The target is the bacterial holo-[acyl-carrier-protein] synthase, the enzyme that attaches the phosphopantetheine arm to acyl carrier protein.

Target sequence: MIVNVGLDMIEVARIRHALEDRAIGRRFRARVYTKKEIEYCEGKQQGKYESYAGRFAVKEAVMKALGRGWGSKVSWQEIEALPSPGGKPEIYLHNKTSAFARQLGIKHWSLSITHTESYAMAYVIALGD

The site is mostly β-strand. The target's first strand, M1 to E11, runs through its middle, flanked by the strands holding H108 to H115 and M121 to L127. Much of the surface is greasy (I2, V5, L7, M9, M121, I125), with Y119 and Y123 adding aromatic rings. Charge gathers at the edges: R14, R55, K64 and K88 are basic, and E11 is acidic.

The binder is a 78-residue minibinder.

Starting sequence: MSRRSRSRQRVRREGNTYYVTLTRTDSDGRTLIIDETITQLGPLDFSISLEVREGDRILASISHRSTDGEEHVLEFVN

Predicted structure:
């Protein structure tokens, strides 16, 4: 059963500019992305910034599906999007964000990441039962 | 990032189908609308269609099944 859904779209250039900013880029990367996500994105031969933007859109879409703003209940790094062994992107929730999702009856997530050169989009489906 | 009431999701359910609309205003002031339809075909099986538009102009569309599982590349048309 669908508990809720989330959708987000982000400009790739906005993510690239944030990551490359001399004043905030290191902090932005470290606050938003997990070490594993950074390793995955930095390891790509092409589409590094699209991959970062896609993960950003996933985190936003999940936050929308949880019905909360960023803060004490939902955190950027507690929402992780990584390829499964088969290469399909999957969502992993951690700590308080995971506990909150369980309180809502969420047991599974369906995810798709779609992008162009200019935009990354993500939808998520939060599933119970 | 600045607070944006303009990045707003609206969700409507009718039976086994969810209609999701996201309105997004980019840094140039352009308003893009993303319309998504999700139909549940089984416990973990969904038919998804998604359309990106500016006003009445369709910029991109895609339809797929959630069991496909891969990242998808949209090609913008027009």
């Amino acid at each position: 059963m669908i508990v809720n859904v989330g959708l987000d779209m982000i400009e790739v250039a906005r993510i690239r500019h944030a990551l490359e900013d001399r004043a905030i880029g290191r902090r932005f990367r470290a606050r938003v992305y997990t070490k594993k996500e950074i390793e995955y994105c930095e390891g790509k031969q092409q589409g590094k910034y699209e991959s970062y933007a896609g993960r950003f859109a996933v985190k936003e879409a999940v936050m929308k599906a949880l019905g909360r703003g960023w803060g004490s209940k939902v955190s950027w790094q507690e929402i992780e999007a990584l390829p499964s062994p088969g290469g399909k992107p999957e969502i992993y929730l951690h700590n308080k964000t995971s506990a909150f999702a369980r309180q809502l009856g969420i047991k599974h997530w369906s995810l798709s990441i779609t992008h162009t050169e200019s935009y990354a989009m993500a939808y998520v489906i939060a599933l119970g039962d | 990032m600045s607070r944006r009431s303009r990045s707003r999701q609206r969700v409507r359910r009718e039976g086994n189908t969810y209609y999701v609309t996201l309105t997004r205003t980019d840094s140039d002031g352009r308003t893009l609308i993303i319309d998504e339809t999700i139909t549940q075909l089984g416990p973990l099986d969904f038919s998804i269609s998604l359309e990106v538009r500016e006003g009445d102009r369709i910029l991109a569309s895609i339809s797929h099944r959630s069991t496909d599982g891969e990242e998808h590349v949209l090609e913008f048309v027009n």

Its strands lay V11, V20, L22, L32, I34, I38 and F46 over the greasy centre, while Q9 and Y18 hydrogen-bond to target backbone. Structures and outcomes alike are computed, not measured: each change is judged by how favorably a structure prediction model rates the interface. Each variant is compared with the parent, the best design so far.

## Y18F

Y18F is predicted to be neutral for binding, so the parent stays as it is. Y18 sits on binder strand 2, where its side chain hydrogen-bonds to the backbone of target I2 and packs against I2 and V5. F18 keeps only the packing on I2. The aromatic ring probably matters more here than the hydroxyl.

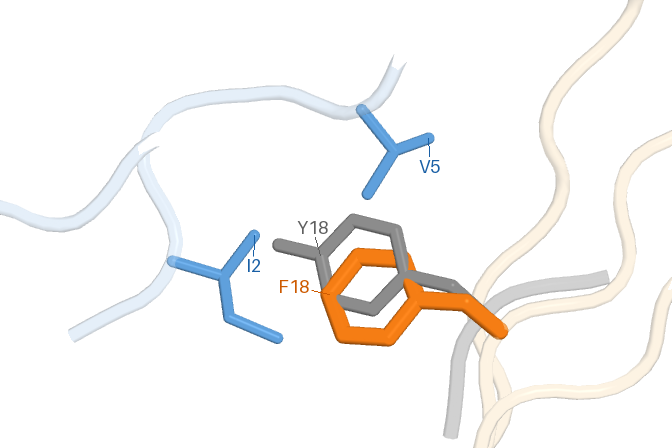
Close-up of Y18F near target I2 and V5, with the old side chain gray, the new one orange and the target blue. The close-ups each come from a single predicted structure, whose polar contacts are dashed; the text counts only contacts that most of the models share.

## Q9R

With Q9R on the parent, the modelled binder loosens its grip on the target, and the swap is dropped. Q9, on binder strand 1, hydrogen-bonds to the backbone of target V5 and L7 and lies against G6 and K64. The model cannot place R9 with confidence. A likely problem is charge, since arginine brings a second positive group close to K64.

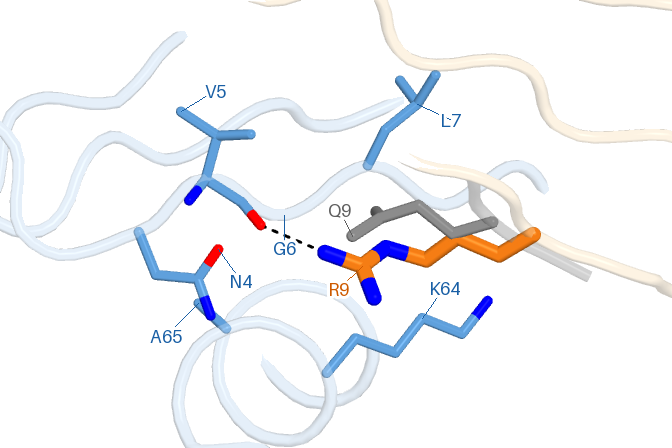
Close-up of Q9R, with target N4, V5, G6, L7, K64 and A65.

## R24F

The R24F variant is predicted to bind more strongly than the parent, and it becomes the new parent. On binder strand 2, R24 hydrogen-bonds to the backbone of target M9 but sits near R14, a like charge. F24 gives up that bond and covers M9, I10, E11 and Y119. Nearby, binder S27 gains hydrogen bonds to E11. Trading a poorly matched charge for a broad aromatic surface plausibly accounts for the gain.

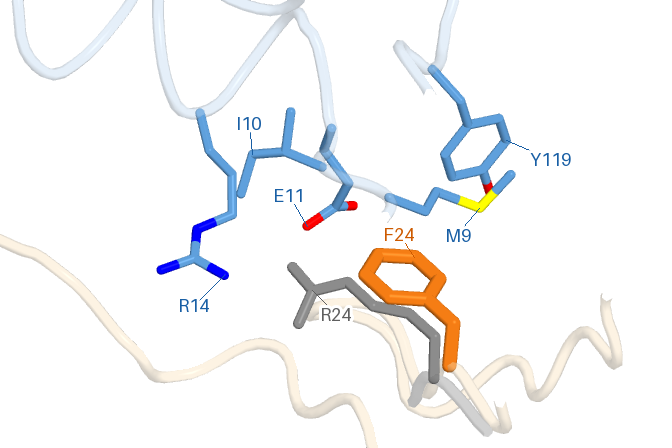
Close-up of R24F, with target M9, I10, E11, R14 and Y119.

## V20F

Predicted binding deteriorates sharply versus the parent with V20F, which is not kept. V20 is in the middle of binder strand 2, packed on target V5 and L7. F20 has no reliable position in the model. The likeliest reading is size: the space that holds valine seems too tight for a phenylalanine ring.

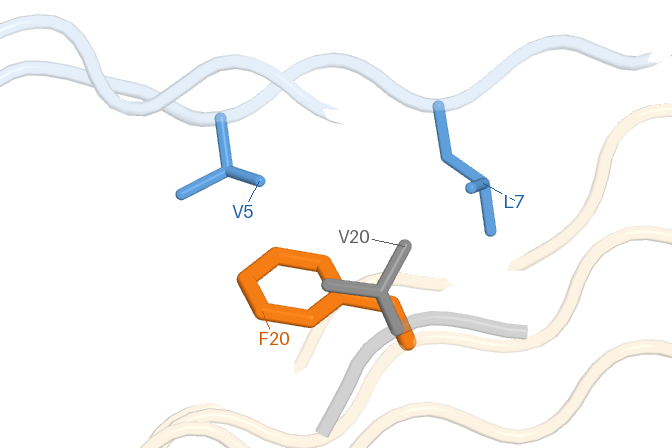
Close-up of V20F, with target V5 and L7.

## D26E

The D26E binder is expected to perform like the parent, which is retained. D26, near the end of binder strand 2, hydrogen-bonds to target Y119 but lies close to E11, another acid. E26 keeps both the bond and the awkward neighbor, and shifts its packing from E11 to Y119. With the charge unchanged, an even result is unsurprising.

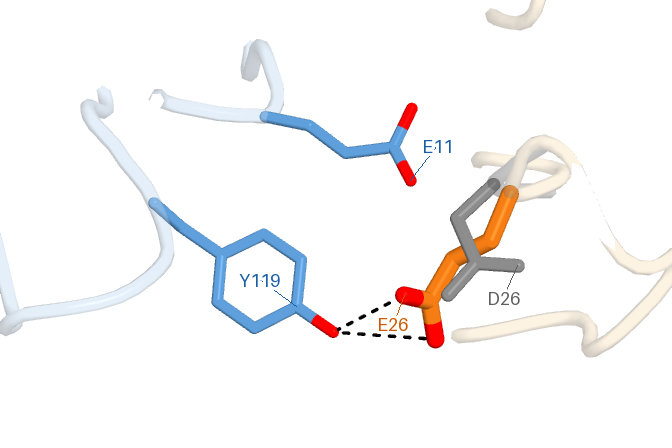
Close-up of D26E, with target E11 and Y119.

## R4M

R4M is neutral for binding by prediction, and the parent carries on. R4 lies in the binder's N-terminal loop and has no lasting contact with the target. M4 does find partners, resting on I10 and F56. The contacts don't explain why this added greasy packing brings no benefit.

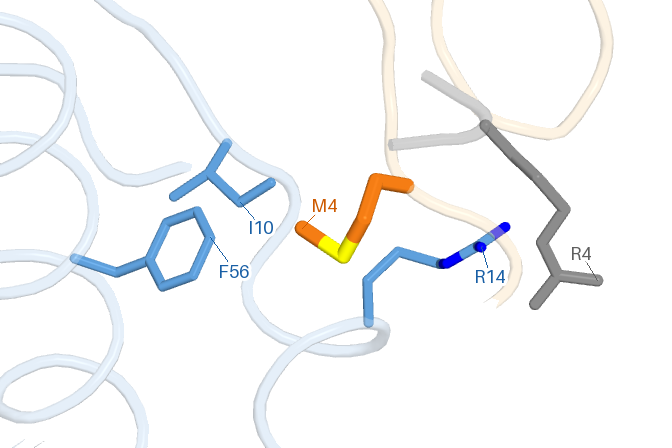
Close-up of R4M, with target I10, R14 and F56.

## D68L

Putting D68L onto the parent leaves its predicted grip on the target unchanged, and the swap is not adopted. D68 is in the loop before binder strand 6 and has no stable partner at this stage. L68 only grazes target K88, S110 and L111, while binder L32 loses its packing on M9. So little new contact fits an even result.

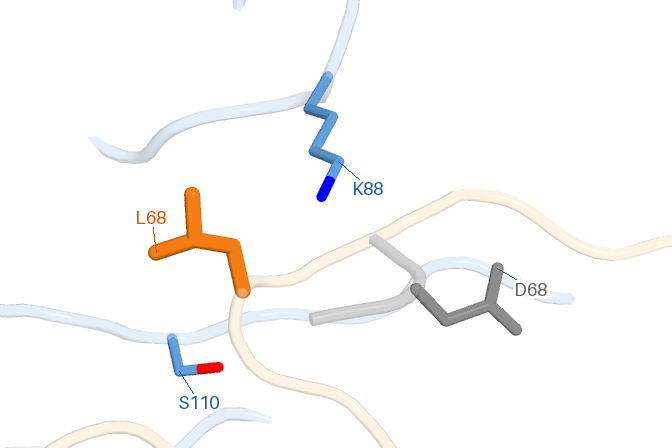
Close-up of D68L, with target K88 and S110 and the old binder laid onto the new pose.

## G69S

The binder carrying G69S is predicted to outperform the parent and takes its place. G69, next along the same loop, has only light contact with target K88 and P89. S69 packs properly on K88. Elsewhere, binder L50 gains packing on Y123 and I34 loses M121. A small side chain where there was none may help fill the loop's contact, though these modest changes don't fully explain the result.

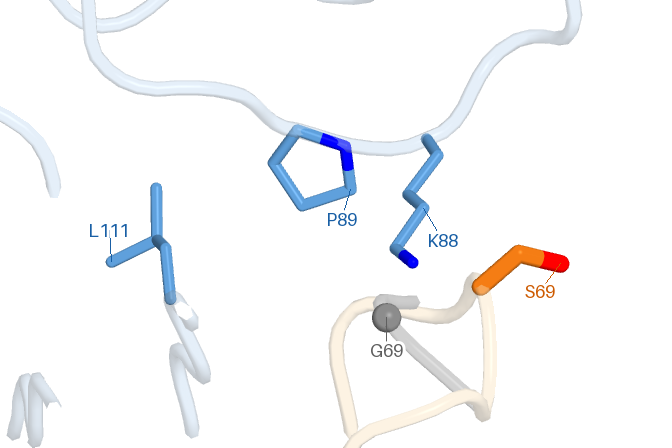
Close-up of G69S, with target K88, P89 and L111.

## F76V

The F76V variant is predicted to bind far more weakly than the parent, which stays in place. F76 lies in the binder's C-terminal tail, with its ring against target T116 and Y119. V76 loses both and has only faint contact with T114 and H115. Binder L32 also loses M9. The smaller, non-aromatic side chain probably cannot cover the surface that phenylalanine does.

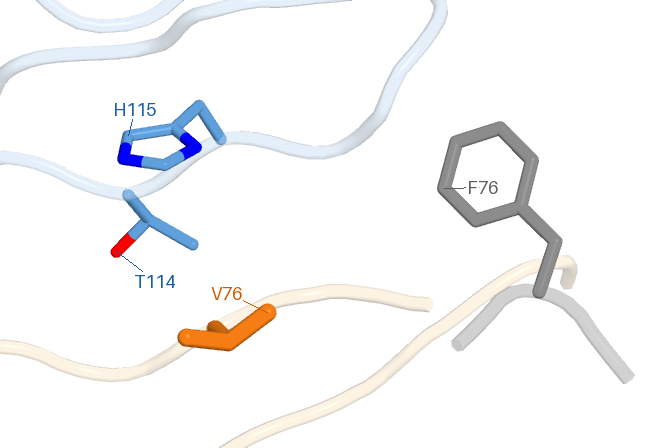
Close-up of F76V, with target T114 and H115 and the old binder laid onto the new pose.

## S66L

S66L is favorable for binding by prediction and is carried forward. S66, on binder strand 5, makes only slight contact with target K88 and S110. L66 packs on Y123 instead. Around it, binder R30 gains a hydrogen bond to Y119, and I34 and L50 gain M121, while V20 loses V5 and V52 loses M121. Greasy contact with the tyrosine ring is the likely source of the gain.

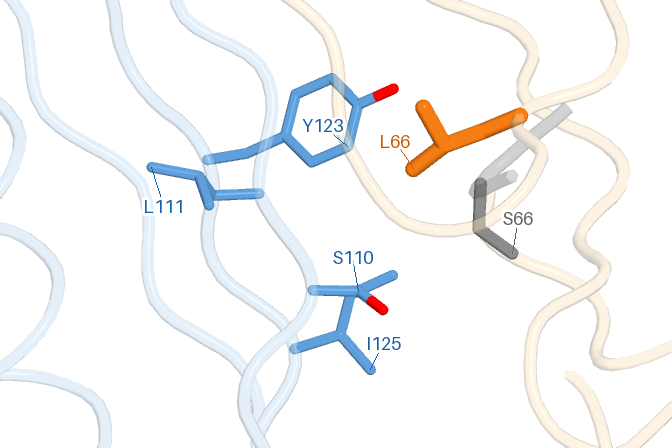
Close-up of S66L, with target S110, L111, Y123 and I125.

## E36R

With E36R, predicted binding holds steady versus the parent, which is kept. E36, on binder strand 3, packs on target Y123. R36 reaches both L7 and Y123, but binder Q40 loses its hydrogen bond to the backbone of I2. Reversing the charge changes little, perhaps because neither charged group finds an opposite partner here.

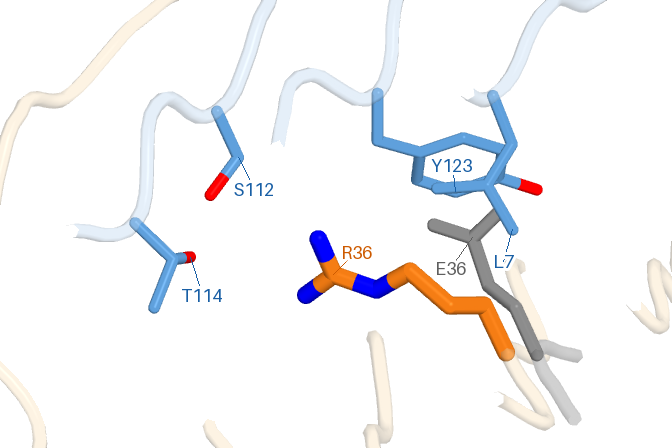
Close-up of E36R, with target L7, S112, T114 and Y123.

## Q9R on the newer parent

Q9R, now tried alongside F24, S69 and L66, makes the modelled binder much worse than the parent and is set aside. In this parent, Q9 hydrogen-bonds to the backbone of target L7 and packs on K64. This time R9 is placed, with hydrogen bonds to the backbone of V5 and K64, yet it still lies against K64. Repulsion between the two positive side chains remains the simplest explanation.

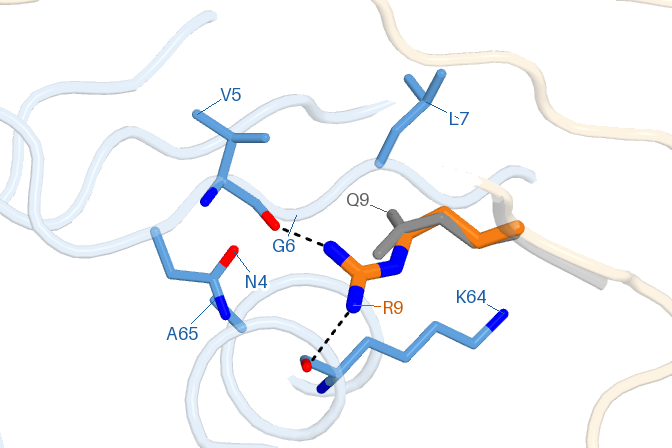
Close-up of Q9R in the newer parent, with target N4, V5, G6, L7, K64 and A65.

## Q40Y

The Q40Y variant is predicted to bind on par with the parent, so nothing changes. Q40, at the end of binder strand 3, hydrogen-bonds to the backbone of target I2 and packs on that residue. Y40 bonds to the backbone of M1 instead and packs on M1 and I2. One polar, backbone-bonding side chain seems to stand in for the other.

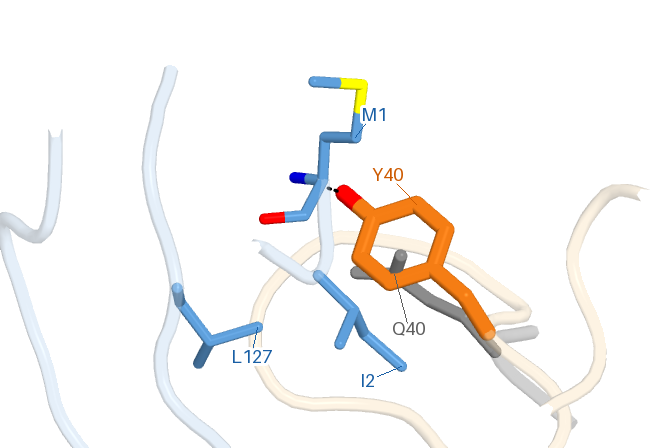
Close-up of Q40Y, with target M1, I2 and L127.

## R30T

Placing R30T on the parent loosens its predicted grip on the target, and the swap is rejected. R30, at the start of binder strand 3, hydrogen-bonds to target Y119. T30 has no lasting contact, probably because it is too short to reach. Binder E70 also loses its hydrogen bond to S112, so the damage may not be purely local.

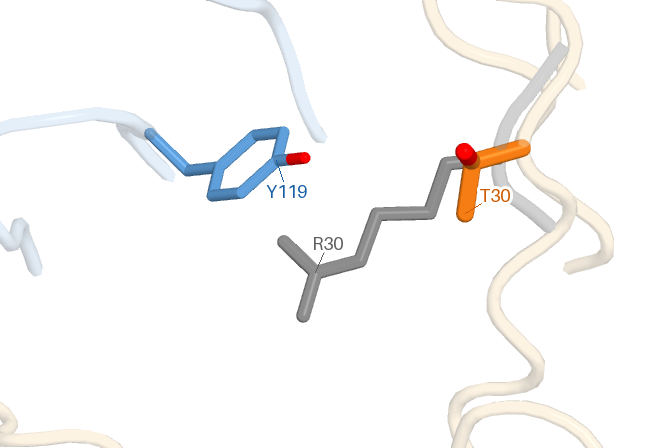
Close-up of R30T, with target Y119.

## F46I

F46I is unfavorable for binding by prediction, and the parent remains. F46, on binder strand 4, packs on target I2, I125 and L127. I46 faces the same three but only skims them. Binder S7 loses K64, L66 loses Y123 and E70 loses S112. Isoleucine is just as greasy, so the missing bulk of the ring is the probable cause.

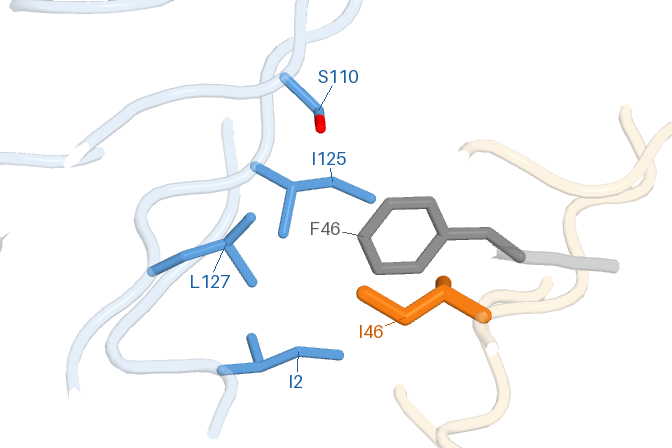
Close-up of F46I, with target I2, S110, I125 and L127.

## S69I

Predicted binding falls far below the parent's with S69I, which goes no further. In this parent, S69 packs on target P89 and L111 and hydrogen-bonds to the backbone of L111. I69 loses that bond and keeps only a light touch on P89, while binder E70 lets go of S112. A bulky side chain that cannot hydrogen-bond appears ill suited to this loop.

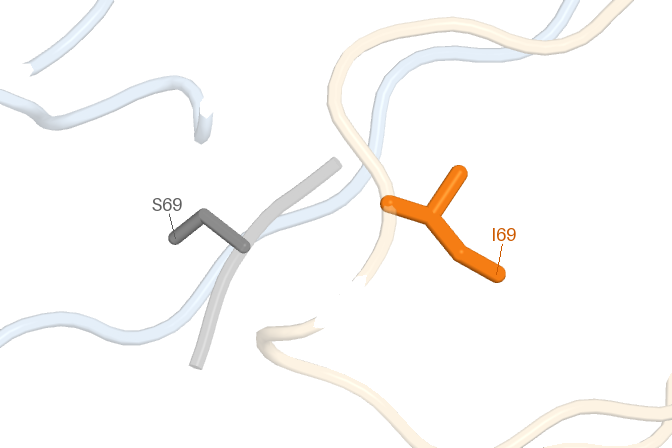
Close-up of S69I with the old binder laid onto the new pose; no target residue is close enough to be drawn.

## L66A

The L66A binder is predicted to underperform the parent, which is kept. L66 packs on target Y123, whereas A66 only brushes S110. Binder Q40 also loses its bond to I2, and E70 its contacts with S112. Alanine is probably too small to reach the tyrosine.

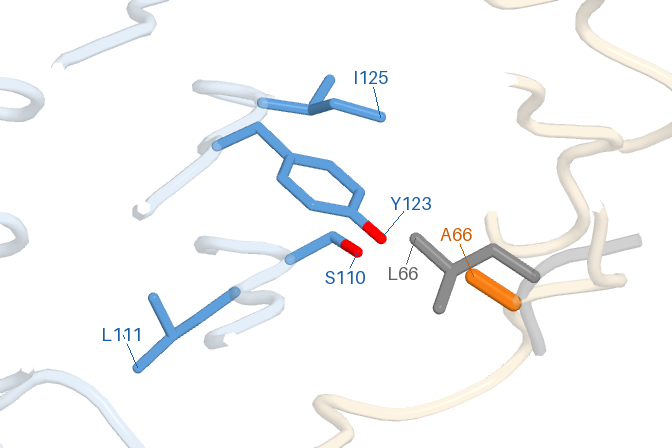
Close-up of L66A, with target S110, L111, Y123 and I125.

## E36V

The E36V variant is predicted to bind more strongly than the parent and replaces it. E36 packs on target Y123; V36 packs on both L7 and Y123, and binder V20 and V52 gain V5 and M121. R36 reached the same two residues without a gain, so contact alone is not the answer. An uncharged, greasy side chain probably suits this patch better than either charge.

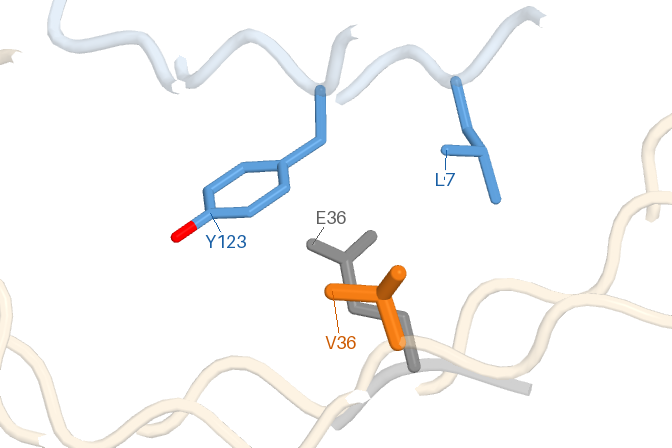
Close-up of E36V, with target L7 and Y123.

## F24Y

F24Y is predicted to be neutral for binding, and the parent stands. F24 packs on target M9, I10, E11 and Y119. Y24 keeps all four and adds hydrogen bonds to E11, both side chain and backbone. As at position 18, the ring seems to count for more than the hydroxyl.

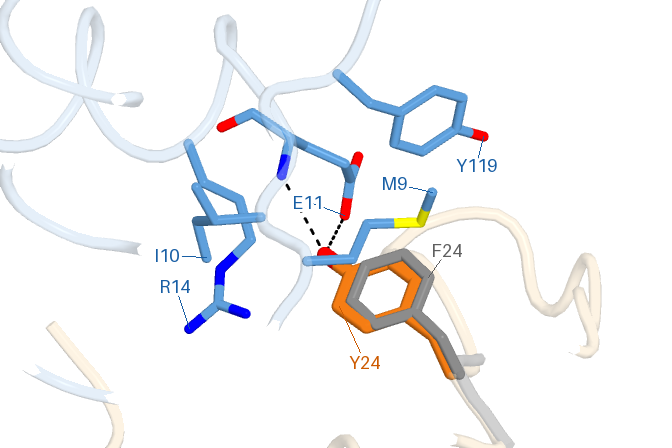
Close-up of F24Y, with target M9, I10, E11, R14 and Y119.

## The final design

The best design is the E36V variant, which combines R24F, G69S, S66L and E36V. It is predicted to bind far better than the starting design.

Final sequence: MSRRSRSRQRVRREGNTYYVTLTFTDSDGRTLIIDVTITQLGPLDFSISLEVREGDRILASISHRLTDSEEHVLEFVN

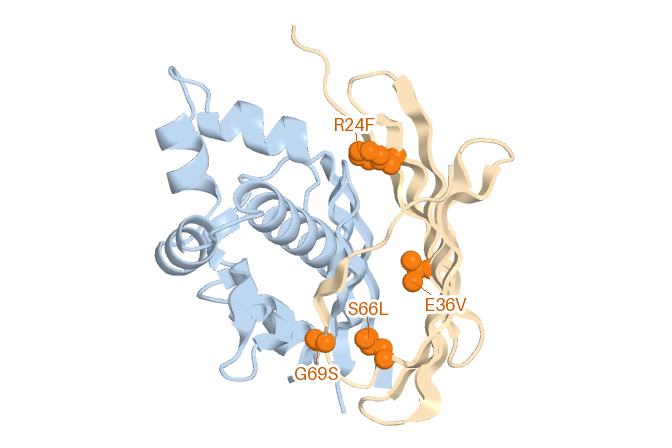
The whole final complex, target pale blue and binder pale orange, with side chains that differ from the start as orange spheres.

## What this target wants from a binder

The predictions favor a greasy, well-fitted centre. Position 20 needs something about the size of valine against V5 and L7, since phenylalanine fails there. Position 36 does best with valine against L7 and Y123; glutamate and arginine are both weaker choices. Position 66 wants leucine's reach to Y123, which serine and alanine lack.

Aromatic rings matter around that centre. Phenylalanine is favored at 46, over I2, I125 and L127, and at 76, near T116 and Y119, where smaller aliphatic side chains lose out. At 24, phenylalanine and tyrosine serve equally well over M9 to E11 and Y119, and both are preferable to arginine beside R14. At 18, either ring will do.

Polar groups are favored where they have a clear partner. Glutamine at 9 suits the strand backbone beside K64, where arginine fails in both parents tried. Arginine at 30 reaches Y119 and threonine does not. At 69, small and polar serine is better than glycine and far better than isoleucine. Glutamine or tyrosine works at 40, and either acid at 26.

The things to avoid are positive charge near R14 or K64, bulk at 20 and 69, and undersized side chains at 46, 66 and 76. New contact is not enough by itself, as R4M shows. Several swaps also shifted contacts elsewhere in the interface, so these position-by-position lessons remain inferences, and whether any of these designs binds is still unknown.